Recognizing a helical face of a TFIIS N-terminal domain-containing protein

A surface that mixes small hydrocarbon side chains with charged ones poses a double problem: a partner must exclude water from the former while leaving the latter solvated or paired. The target here, a TFIIS N-terminal domain-containing protein from Paniceae, presents such a surface, with alanine, valine and leucine lying among arginine, glutamate and aspartate along its helices.

Target sequence: MAADHPLRRWKPFLAAFGVIDDAIEASSRLDISRDEFRRARCAIVERLCDTPDKDESDELCRGLDRAMVQSLLTLQVVPVAPSTLAKTELVPAVRALRKHECERVRALARDIVRGWRAAAEGDLVKVRAAADKLAQIVLPAERTLPPPRAAGGEQEAAGDGDEKSKMSKDRASGLRIHVL

Starting binder: GEGEDSKEEALEILAFLKKNSRRISNERIRREFEELMRKVMARFRIFMQLDDDDDDDDDDDDDDDD

Predicted structure:
């Protein structure tokens, strides 16, 4: 008898709970433990594995929906460090939630991913400005090299760096090089 | 930058930092370059995770502002 698994709509996403709990604890200034939340979620999943009737299974799954909504709301307000995003499975876990059946879970996941992208983009602007400043200290001594004369004025389209850093598959779509 | 992939901007900054870090004799300035390189690498890894093959998930519902 191959019964439908009561966790079916949550099974692909269960790992996201732990990853989000870990990120919240790593990011909270108040050292808030998520252990009560982990235990409550574990109890729900264990009960679902005991194959309760359909009405109870539906309510338990809505319990998981509410738990994830609260986790994502908390994740939005804790200051998640870029190193946490870069070194953990947090980004892919939250990105996957954008395909969850619960509308509120999907909406929060989209908002979080959008916010993370925007913050990382803003940080790059600041890093570029800092790099330009430091380069002004180092590069003013660079001017002495004579201009190249080899190409007769017509230069290969190899670009500067000459390595053409990965131009192949990107040239038609995502690689929207603004001119020059 | 605008209309461009953030991954490409991160790679441009990283290449710039790597190229110029080899010219730095001042230890304090070298440490600043290394710190900037760590910041760029972290953001690059984030962008890699945000822009996997299923790019559709990233943009799909962002047009609610219309």
């Amino acid at each position: 008898m191959a019964a439908d698994h009561p966790l079916r709509r949550w099974k692909p996403f269960l790992a996201a709970f732990g990853v989000i709990d870990d990120a919240i604890e790593a990011s909270s200034r108040l050292d808030i433990s998520r252990d009560e939340f982990r235990r409550a979620r574990c109890a729900i999943v264990e009960r679902l594995c005991d194959t309760p009737d359909k009405d109870e299974s539906d309510e338990l799954c809505r319990g998981l929906d509410r738990a994830m909504v609260q986790s994502l709301l908390t994740l939005q307000v804790v200051p998640v460090a870029p190193s946490t995003l870069a070194k953990t499975e947090l980004v892919p876990a939250v990105r996957a939630l954008r395909k969850h059946e619960c509308e509120r879970v999907r909406a929060l996941a989209r908002d979080i991913v959008r916010g993370w992208r925007a913050a990382a983009e803003g940080d790059l602007v600041k890093v570029r400005a800092a790099a330009d400043k430091l380069a002004q200290i180092v590069l003013p001594a660079e001017r002495t090299l004579p201009p190249p004369r080899a190409a007769g004025g017509e230069q290969e389209a190899a670009g500067d760096g000459d390595e053409k850093s990965k131009m192949s598959k990107d040239r038609a779509s995502g690689l929207r090089i603004h001119v020059l | 930058g605008e209309g461009e992939d953030s991954k490409e901007e991160a790679l441009e900054i990283l290449a710039f930092l790597k190229k110029n870090s080899r010219r730095i004799s001042n230890e304090r300035i070298r440490r600043e370059f290394e710190e900037l390189m760590r910041k760029v690498m972290a953001r690059f890894r984030i962008f890699m995770q945000l822009d996997d093959d299923d790019d559709d998930d990233d943009d799909d519902d962002d047009d609610d502002d219309d």

All structures here are computed, as is each verdict on whether an edit strengthens, weakens or preserves binding; nothing is measured.

The binder has two helices and an aspartate-rich tail. It is 66 residues long, so higher residue numbers always belong to the target. Each round edits the parent, the best design up to that point.

1. Histidine goes in place of Asp5, which has no steady target contact, and leucine in place of Ile46, which rests on target Pro82, Leu85 and Ala86 from the second helix. The prediction marks this as probably a worse binder, and the parent stays. The binder shifts, His5 finds no partner, and Leu46 retains only Leu85. Isomers need not be interchangeable: moving the branch away from the backbone may spoil the fit, although the two edits are not separated.

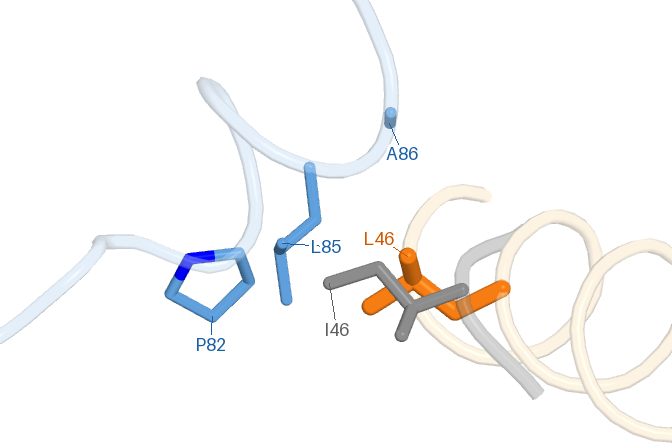
Leucine in place of Ile46 beside target Pro82, Leu85 and Ala86, with the old side chain gray, the new one orange and target residues blue. The close-ups each come from a single predicted structure, whose polar contacts are dashed; the description keeps to bonds found in a majority of the models.

2. Glutamine goes in place of Leu50, which sits at the end of the second helix against target Val91 and Arg117. The predicted effect on binding is strongly unfavorable, and the edit is dropped. No reliable bound arrangement emerges. Leucine probably shelters the valine and the hydrocarbon stem of the arginine, where an amide would give up its water for little return.

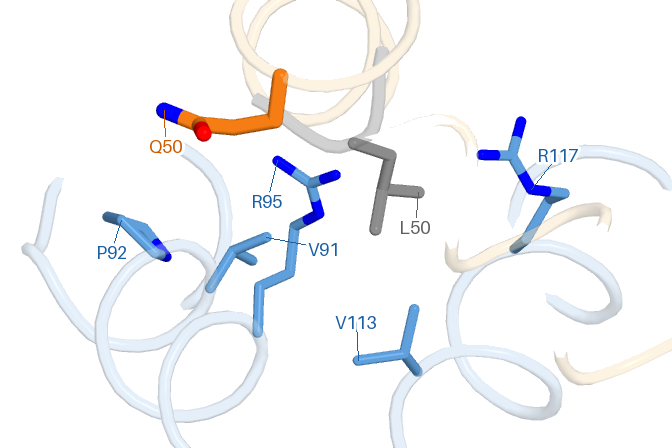
Glutamine in place of Leu50, superimposed on the parent's pose near target Val91, Arg95 and Arg117.

3. Arginine goes in place of Glu2, which has no lasting partner near the binder's amino terminus, and aspartate in place of Glu9, which forms a salt bridge from the first helix to target Arg128. With these edits, the parent is expected to be outperformed as a binder, and both are carried forward. In a shifted pose, Arg2 pairs with target Glu121, Asp9 only grazes Leu124 and Arg128, and binder Asp54 gains a salt bridge to Arg95. The new ion pairs may outweigh the lost one, but neither edit can be credited alone.

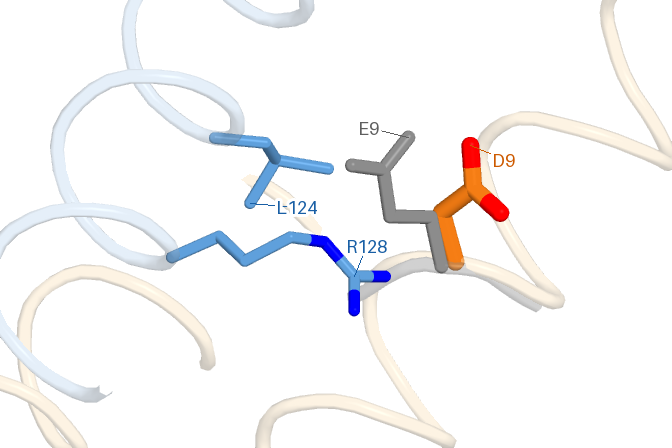
Aspartate in place of Glu9, with target Leu124 and Arg128.

4. Glutamine goes in place of Arg43 and phenylalanine in place of Leu50. Arg43, on the second helix, lies across target Pro82, Ala120 and Leu124 and pairs with Asp123; Leu50 touches Val91 and Arg117 while its backbone hydrogen-bonds to Arg95. Carrying these edits, the modelled complex appears far less stable than the parent's, and they are discarded. Gln43 touches only Ala120, while Phe50 adds Val113 and Trp116 to the leucine's packing partners. The binder moves: its Gln49 gains a hydrogen bond, but Ser6, Leu36 and Asp51 lose contacts. The missing charge, the bulkier ring or both may be responsible.

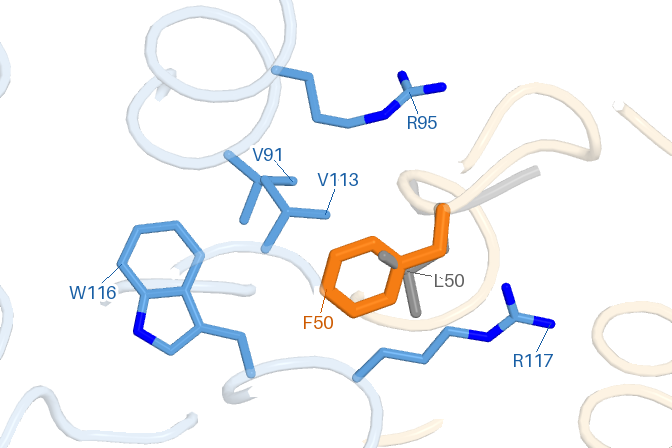
Phenylalanine in place of Leu50 among target Val91, Val113, Trp116 and Arg117, with the parent superimposed on the new pose.

5. Lysine goes in place of Ile46, which covers target Pro82, Leu85 and Ala86, and glutamate in place of Asp51, which pairs with Arg117 at the start of the tail. The computed verdict is probably a much worse binder, so the parent stands. The variant cannot be placed with confidence. Lysine is the likelier cause, since it brings a charge to a nonpolar patch, whereas glutamate merely lengthens an existing acid.

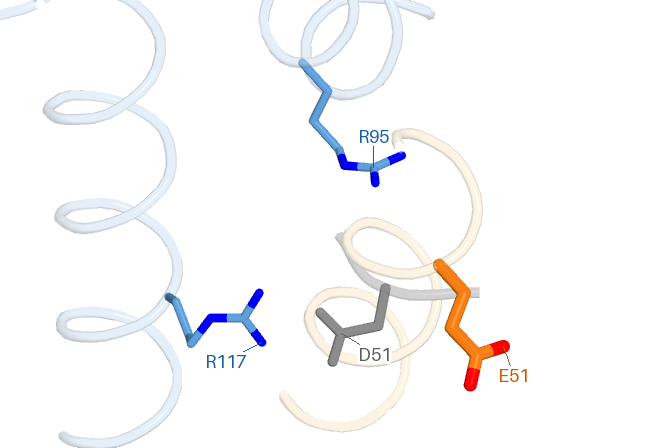
Glutamate in place of Asp51, superimposed on the parent's pose near target Arg95 and Arg117.

6. Phenylalanine goes in place of Arg45, which touches target Ala86 from the second helix, and valine in place of Asp63, a tail residue paired with Arg114. Essentially no effect on binding is predicted, and neither edit is kept. Phe45 still touches Ala86, Val63 has no steady partner, and a shift lets binder Gln49 hydrogen-bond to the backbone of Leu85. Either the original charges matter little, or gains and losses cancel.

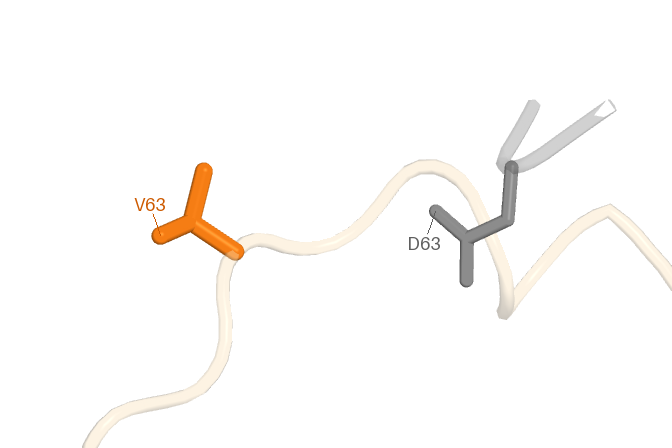
Valine in place of Asp63, with the parent superimposed on the new pose and no target residue near enough to draw.

7. Glycine goes in place of Glu12, a first-helix partner of target Arg128, and arginine in place of Phe47, which lies on Ala120, Glu121 and Leu124 from the second helix. If these edits go ahead, the parent is expected to be much the better binder, so it is retained. No dependable pose is found. Glycine removes a salt bridge and tends to loosen helices, while arginine replaces a nonpolar ring with a charge; either could explain the loss.

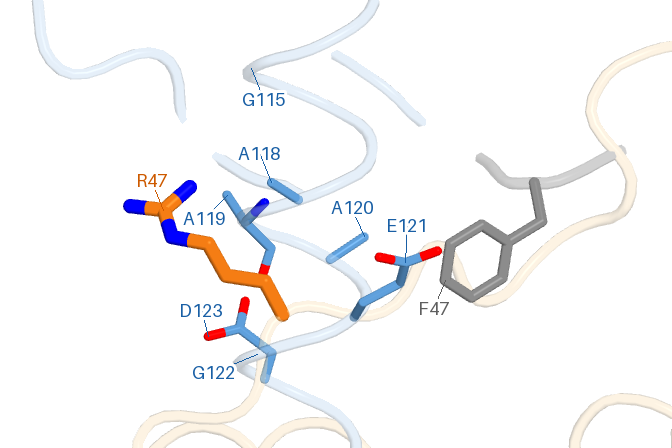
Arginine in place of Phe47, superimposed on the parent's pose near target Ala120, Glu121 and Asp123.

8. Glutamate returns in place of Asp9, which brushes target Leu124 and Arg128, and valine goes in place of Leu50, the neighbor of Val91 and Arg117. With this pair, the computed complex appears far less stable than the parent's, and the pair is set aside. The binder's position becomes uncertain. Since the starting design accommodates Glu9, suspicion falls on valine, which has a shorter reach than leucine and suits a helix less well.

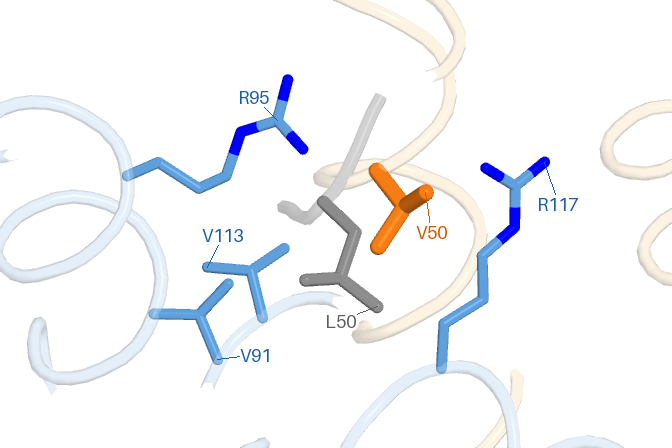
Valine in place of Leu50, with target Val91, Arg95, Val113 and Arg117.

9. Histidine goes in place of Phe16, a first-helix ring over target Ala131 and Ala135, and aspartate in place of Arg43, the partner of Asp123. The variant is predicted to be probably a far worse binder and is not kept. It has no well-defined pose. Asp43 would face a like charge, and histidine would offer the alanines a smaller, more polar cover, so both may contribute.

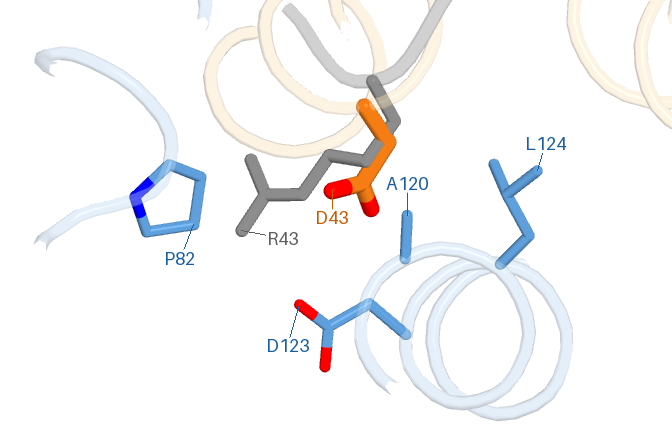
Aspartate in place of Arg43, with target Pro82, Ala120, Asp123 and Leu124.

10. Leucine goes in place of Phe33, which meets target Leu134 from the second helix, and threonine in place of Asp59, an unengaged tail residue. The computed effect is unfavorable, and the parent continues. The pose shifts, though Leu33 still meets Leu134 and Thr59 remains free. These contacts do not explain the decline; a smaller nonpolar surface at position 33 is one possibility.

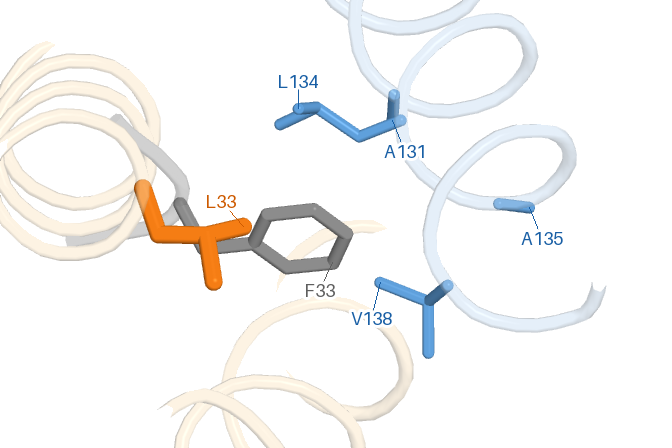
Leucine in place of Phe33, with target Ala131, Leu134, Ala135 and Val138.

11. Tyrosine goes in place of Phe16, adding a hydroxyl to the ring that covers target Ala131 and Ala135. If this edit is made, the parent is predicted to be the better binder by a wide margin, so it stays. Tyr16 keeps Ala131 and hydrogen-bonds to Asp132 but leaves Ala135. The binder shifts, parting its Arg45 from Ala86 and its Asp54 from Arg95. In this parent, accommodating the hydroxyl seems to cost contacts at the far end of the interface.

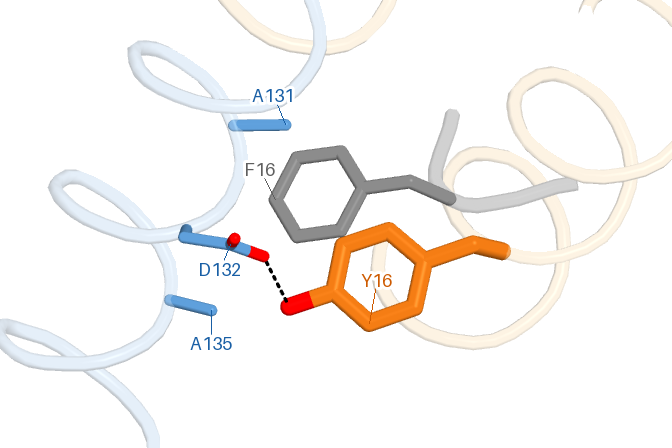
Tyrosine in place of Phe16, with target Ala131, Asp132 and Ala135.

12. Alanine goes in place of Arg23, which forms a salt bridge from the end of the first helix to target Glu142. Carrying alanine, the modelled complex appears much less stable than the parent's, and arginine is retained. Ala23 makes no steady contact. The long, charged side chain probably helps to secure this end of the binder.

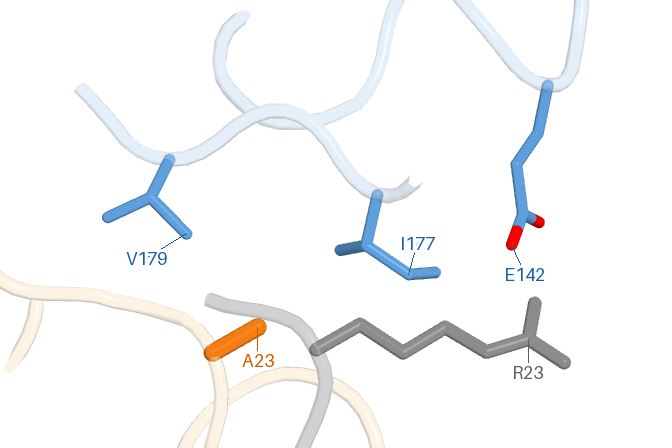
Alanine in place of Arg23, with target Glu142, Ile177 and Val179.

13. On the second helix, valine goes in place of Glu32, which leans on target Leu134, and isoleucine in place of Leu36, which spans Val127, Ala130 and Ala131. The prediction reads as probably a much worse binder, and both edits are dropped. No trustworthy pose results. Both new side chains branch close to the backbone, which may strain the helix or fit poorly against the alanines.

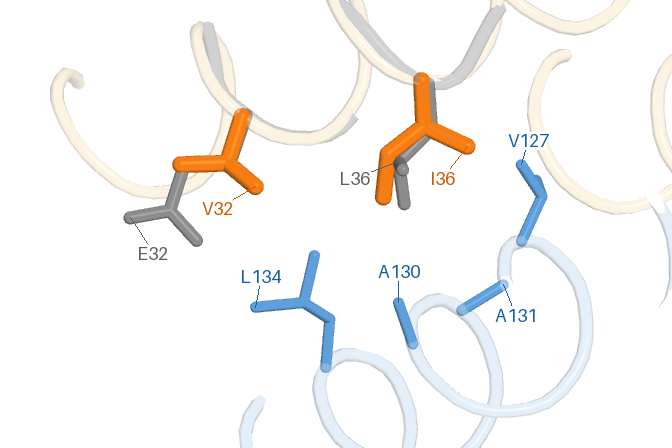
Isoleucine in place of Leu36 and valine in place of Glu32, superimposed on the parent's pose near target Val127, Ala130, Ala131 and Leu134.

14. Isoleucine goes in place of Ala42, a second-helix residue that scarcely reaches target Ala86. The predicted effect is favorable, and the variant becomes the parent. Ile42 rests against Pro82, probably extending the nonpolar patch formed by binder Ile46 one turn away. The gain comes despite the loss of the salt bridge between binder Asp51 and Arg117.

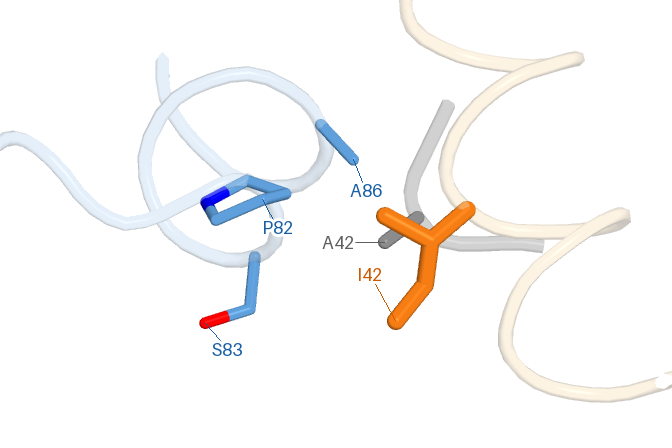
Isoleucine in place of Ala42, with target Pro82, Ser83 and Ala86.

15. Tyrosine goes in place of Phe16, over target Ala131 and Ala135, and threonine in place of Ile24, which touches Val138 from the loop between the helices. If both go ahead, the parent is expected to be surpassed, and they are adopted. Tyr16 lies against Arg128 and Ala131 and hydrogen-bonds to Asp132, while Thr24 keeps Val138. Tyrosine alone fares badly in round 11, so its value seems to depend on context. Thr24, the inherited Ile42 or both may let the hydrogen bond form without displacing the binder.

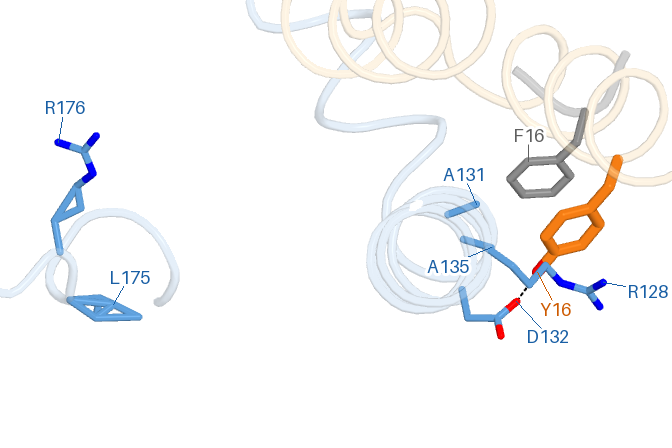
Tyrosine in place of Phe16, with target Arg128, Ala131, Asp132 and Ala135.

16. Glutamate goes in place of Ile13, which lies against target Leu124 and Arg128 from the first helix, and glutamine in place of Leu50, beside Val91 and Arg117. With these edits, the predicted complex appears far less stable than the parent's, and neither is kept. Its geometry is unresolved. Round 2 suggests that Gln50 could account for this by itself, leaving the effect of Glu13 unknown.

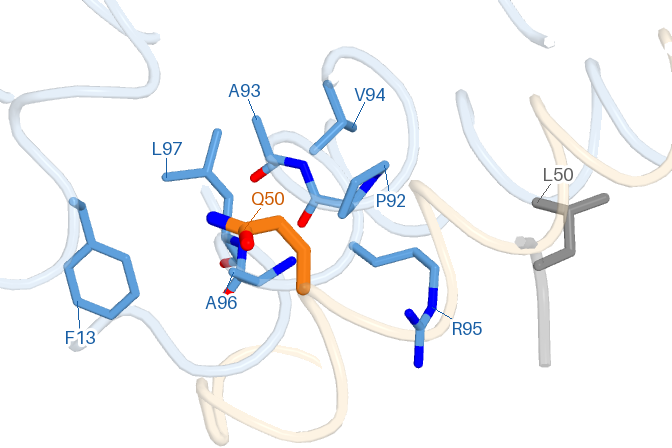
Glutamine in place of Leu50, superimposed on the parent's pose near target Pro92, Val94 and Arg95.

17. Isoleucine goes in place of both Asn20, which skims target Ala135 and Val138 from the first helix, and Asp62, which has no steady partner in the tail. The computed verdict is probably a neutral change, so the parent remains. Ile20 settles onto Ala135 and Val138, while Ile62 stays free. Closer nonpolar contact brings no evident net gain, and the contacts do not show why.

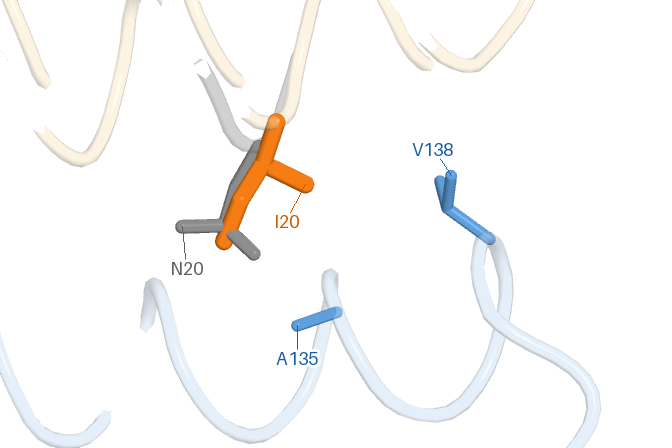
Isoleucine in place of Asn20 beside target Ala135 and Val138, with the parent superimposed on the new pose.

18. Alanine goes in place of Leu11, a first-helix residue without lasting target contact. No appreciable effect on binding is predicted, and the edit is not taken up. The pose shifts, but Ala11 is equally unengaged, which suggests that this side chain contributes little to recognition.

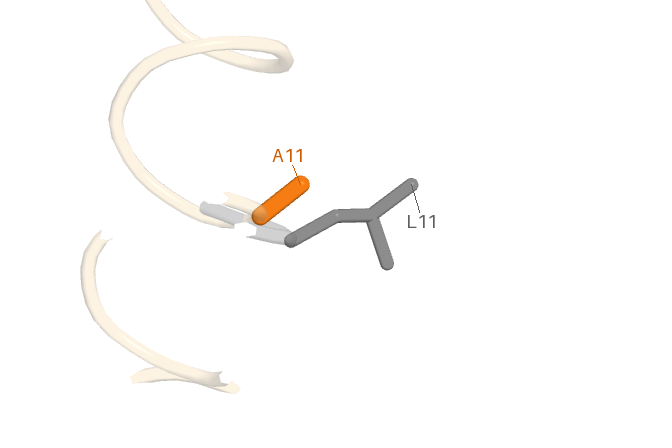
Alanine in place of Leu11, with the parent superimposed on the new pose and no target residue near enough to draw.

The best design is that of round 15, which differs from the start by Arg2, Asp9, Tyr16, Thr24 and Ile42. It is predicted to bind far better than the starting design, through a confidently modelled interface.

Final binder: GRGEDSKEDALEILAYLKKNSRRTSNERIRREFEELMRKVMIRFRIFMQLDDDDDDDDDDDDDDDD

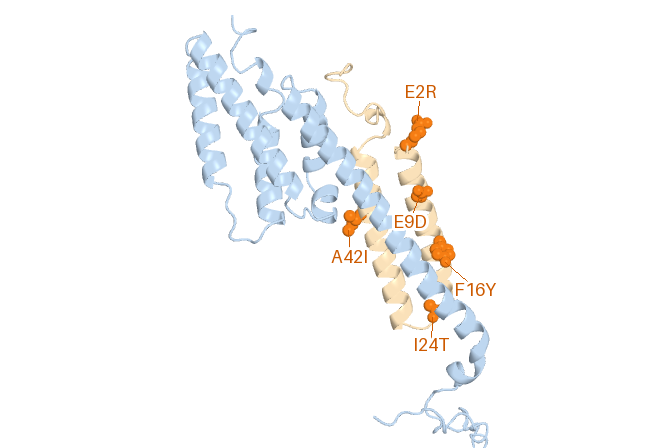
The whole final complex, with the target pale blue, the binder pale orange and side chains that differ from the start as orange spheres.

The predictions favor a closely fitted nonpolar face on the binder's second helix: Phe33 against target Leu134 and Val138, Leu36 and Val40 around Val127, Ile42 and Ile46 at Pro82, Phe47 over Ala120 and Leu124, and Leu50 against Val91 and Arg117. Single edits support leucine at 50 and isoleucine at 42; the rest is inferred from contacts and paired edits. On the first helix, Ile13 covers Leu124 and an aromatic ring at 16 covers Ala131, with tyrosine favored only in the design that also has Thr24 and Ile42.

Around this face, the predictions favor long positive side chains at binder positions 43 and 23. Arg43 pairs with target Asp123, while Arg23 pairs with Glu142 in an earlier parent and rests on Leu139 in the final model. Acids early in the tail, Asp54 and Asp55, meet target Arg95 and Arg117. Binder positions 11, 20, 45, 62 and 63 appear tolerant of the edits tried. The predictions argue against bringing charges or amides into the nonpolar face, removing either of those binder arginines, or assuming that one hydrophobic shape can stand in for another.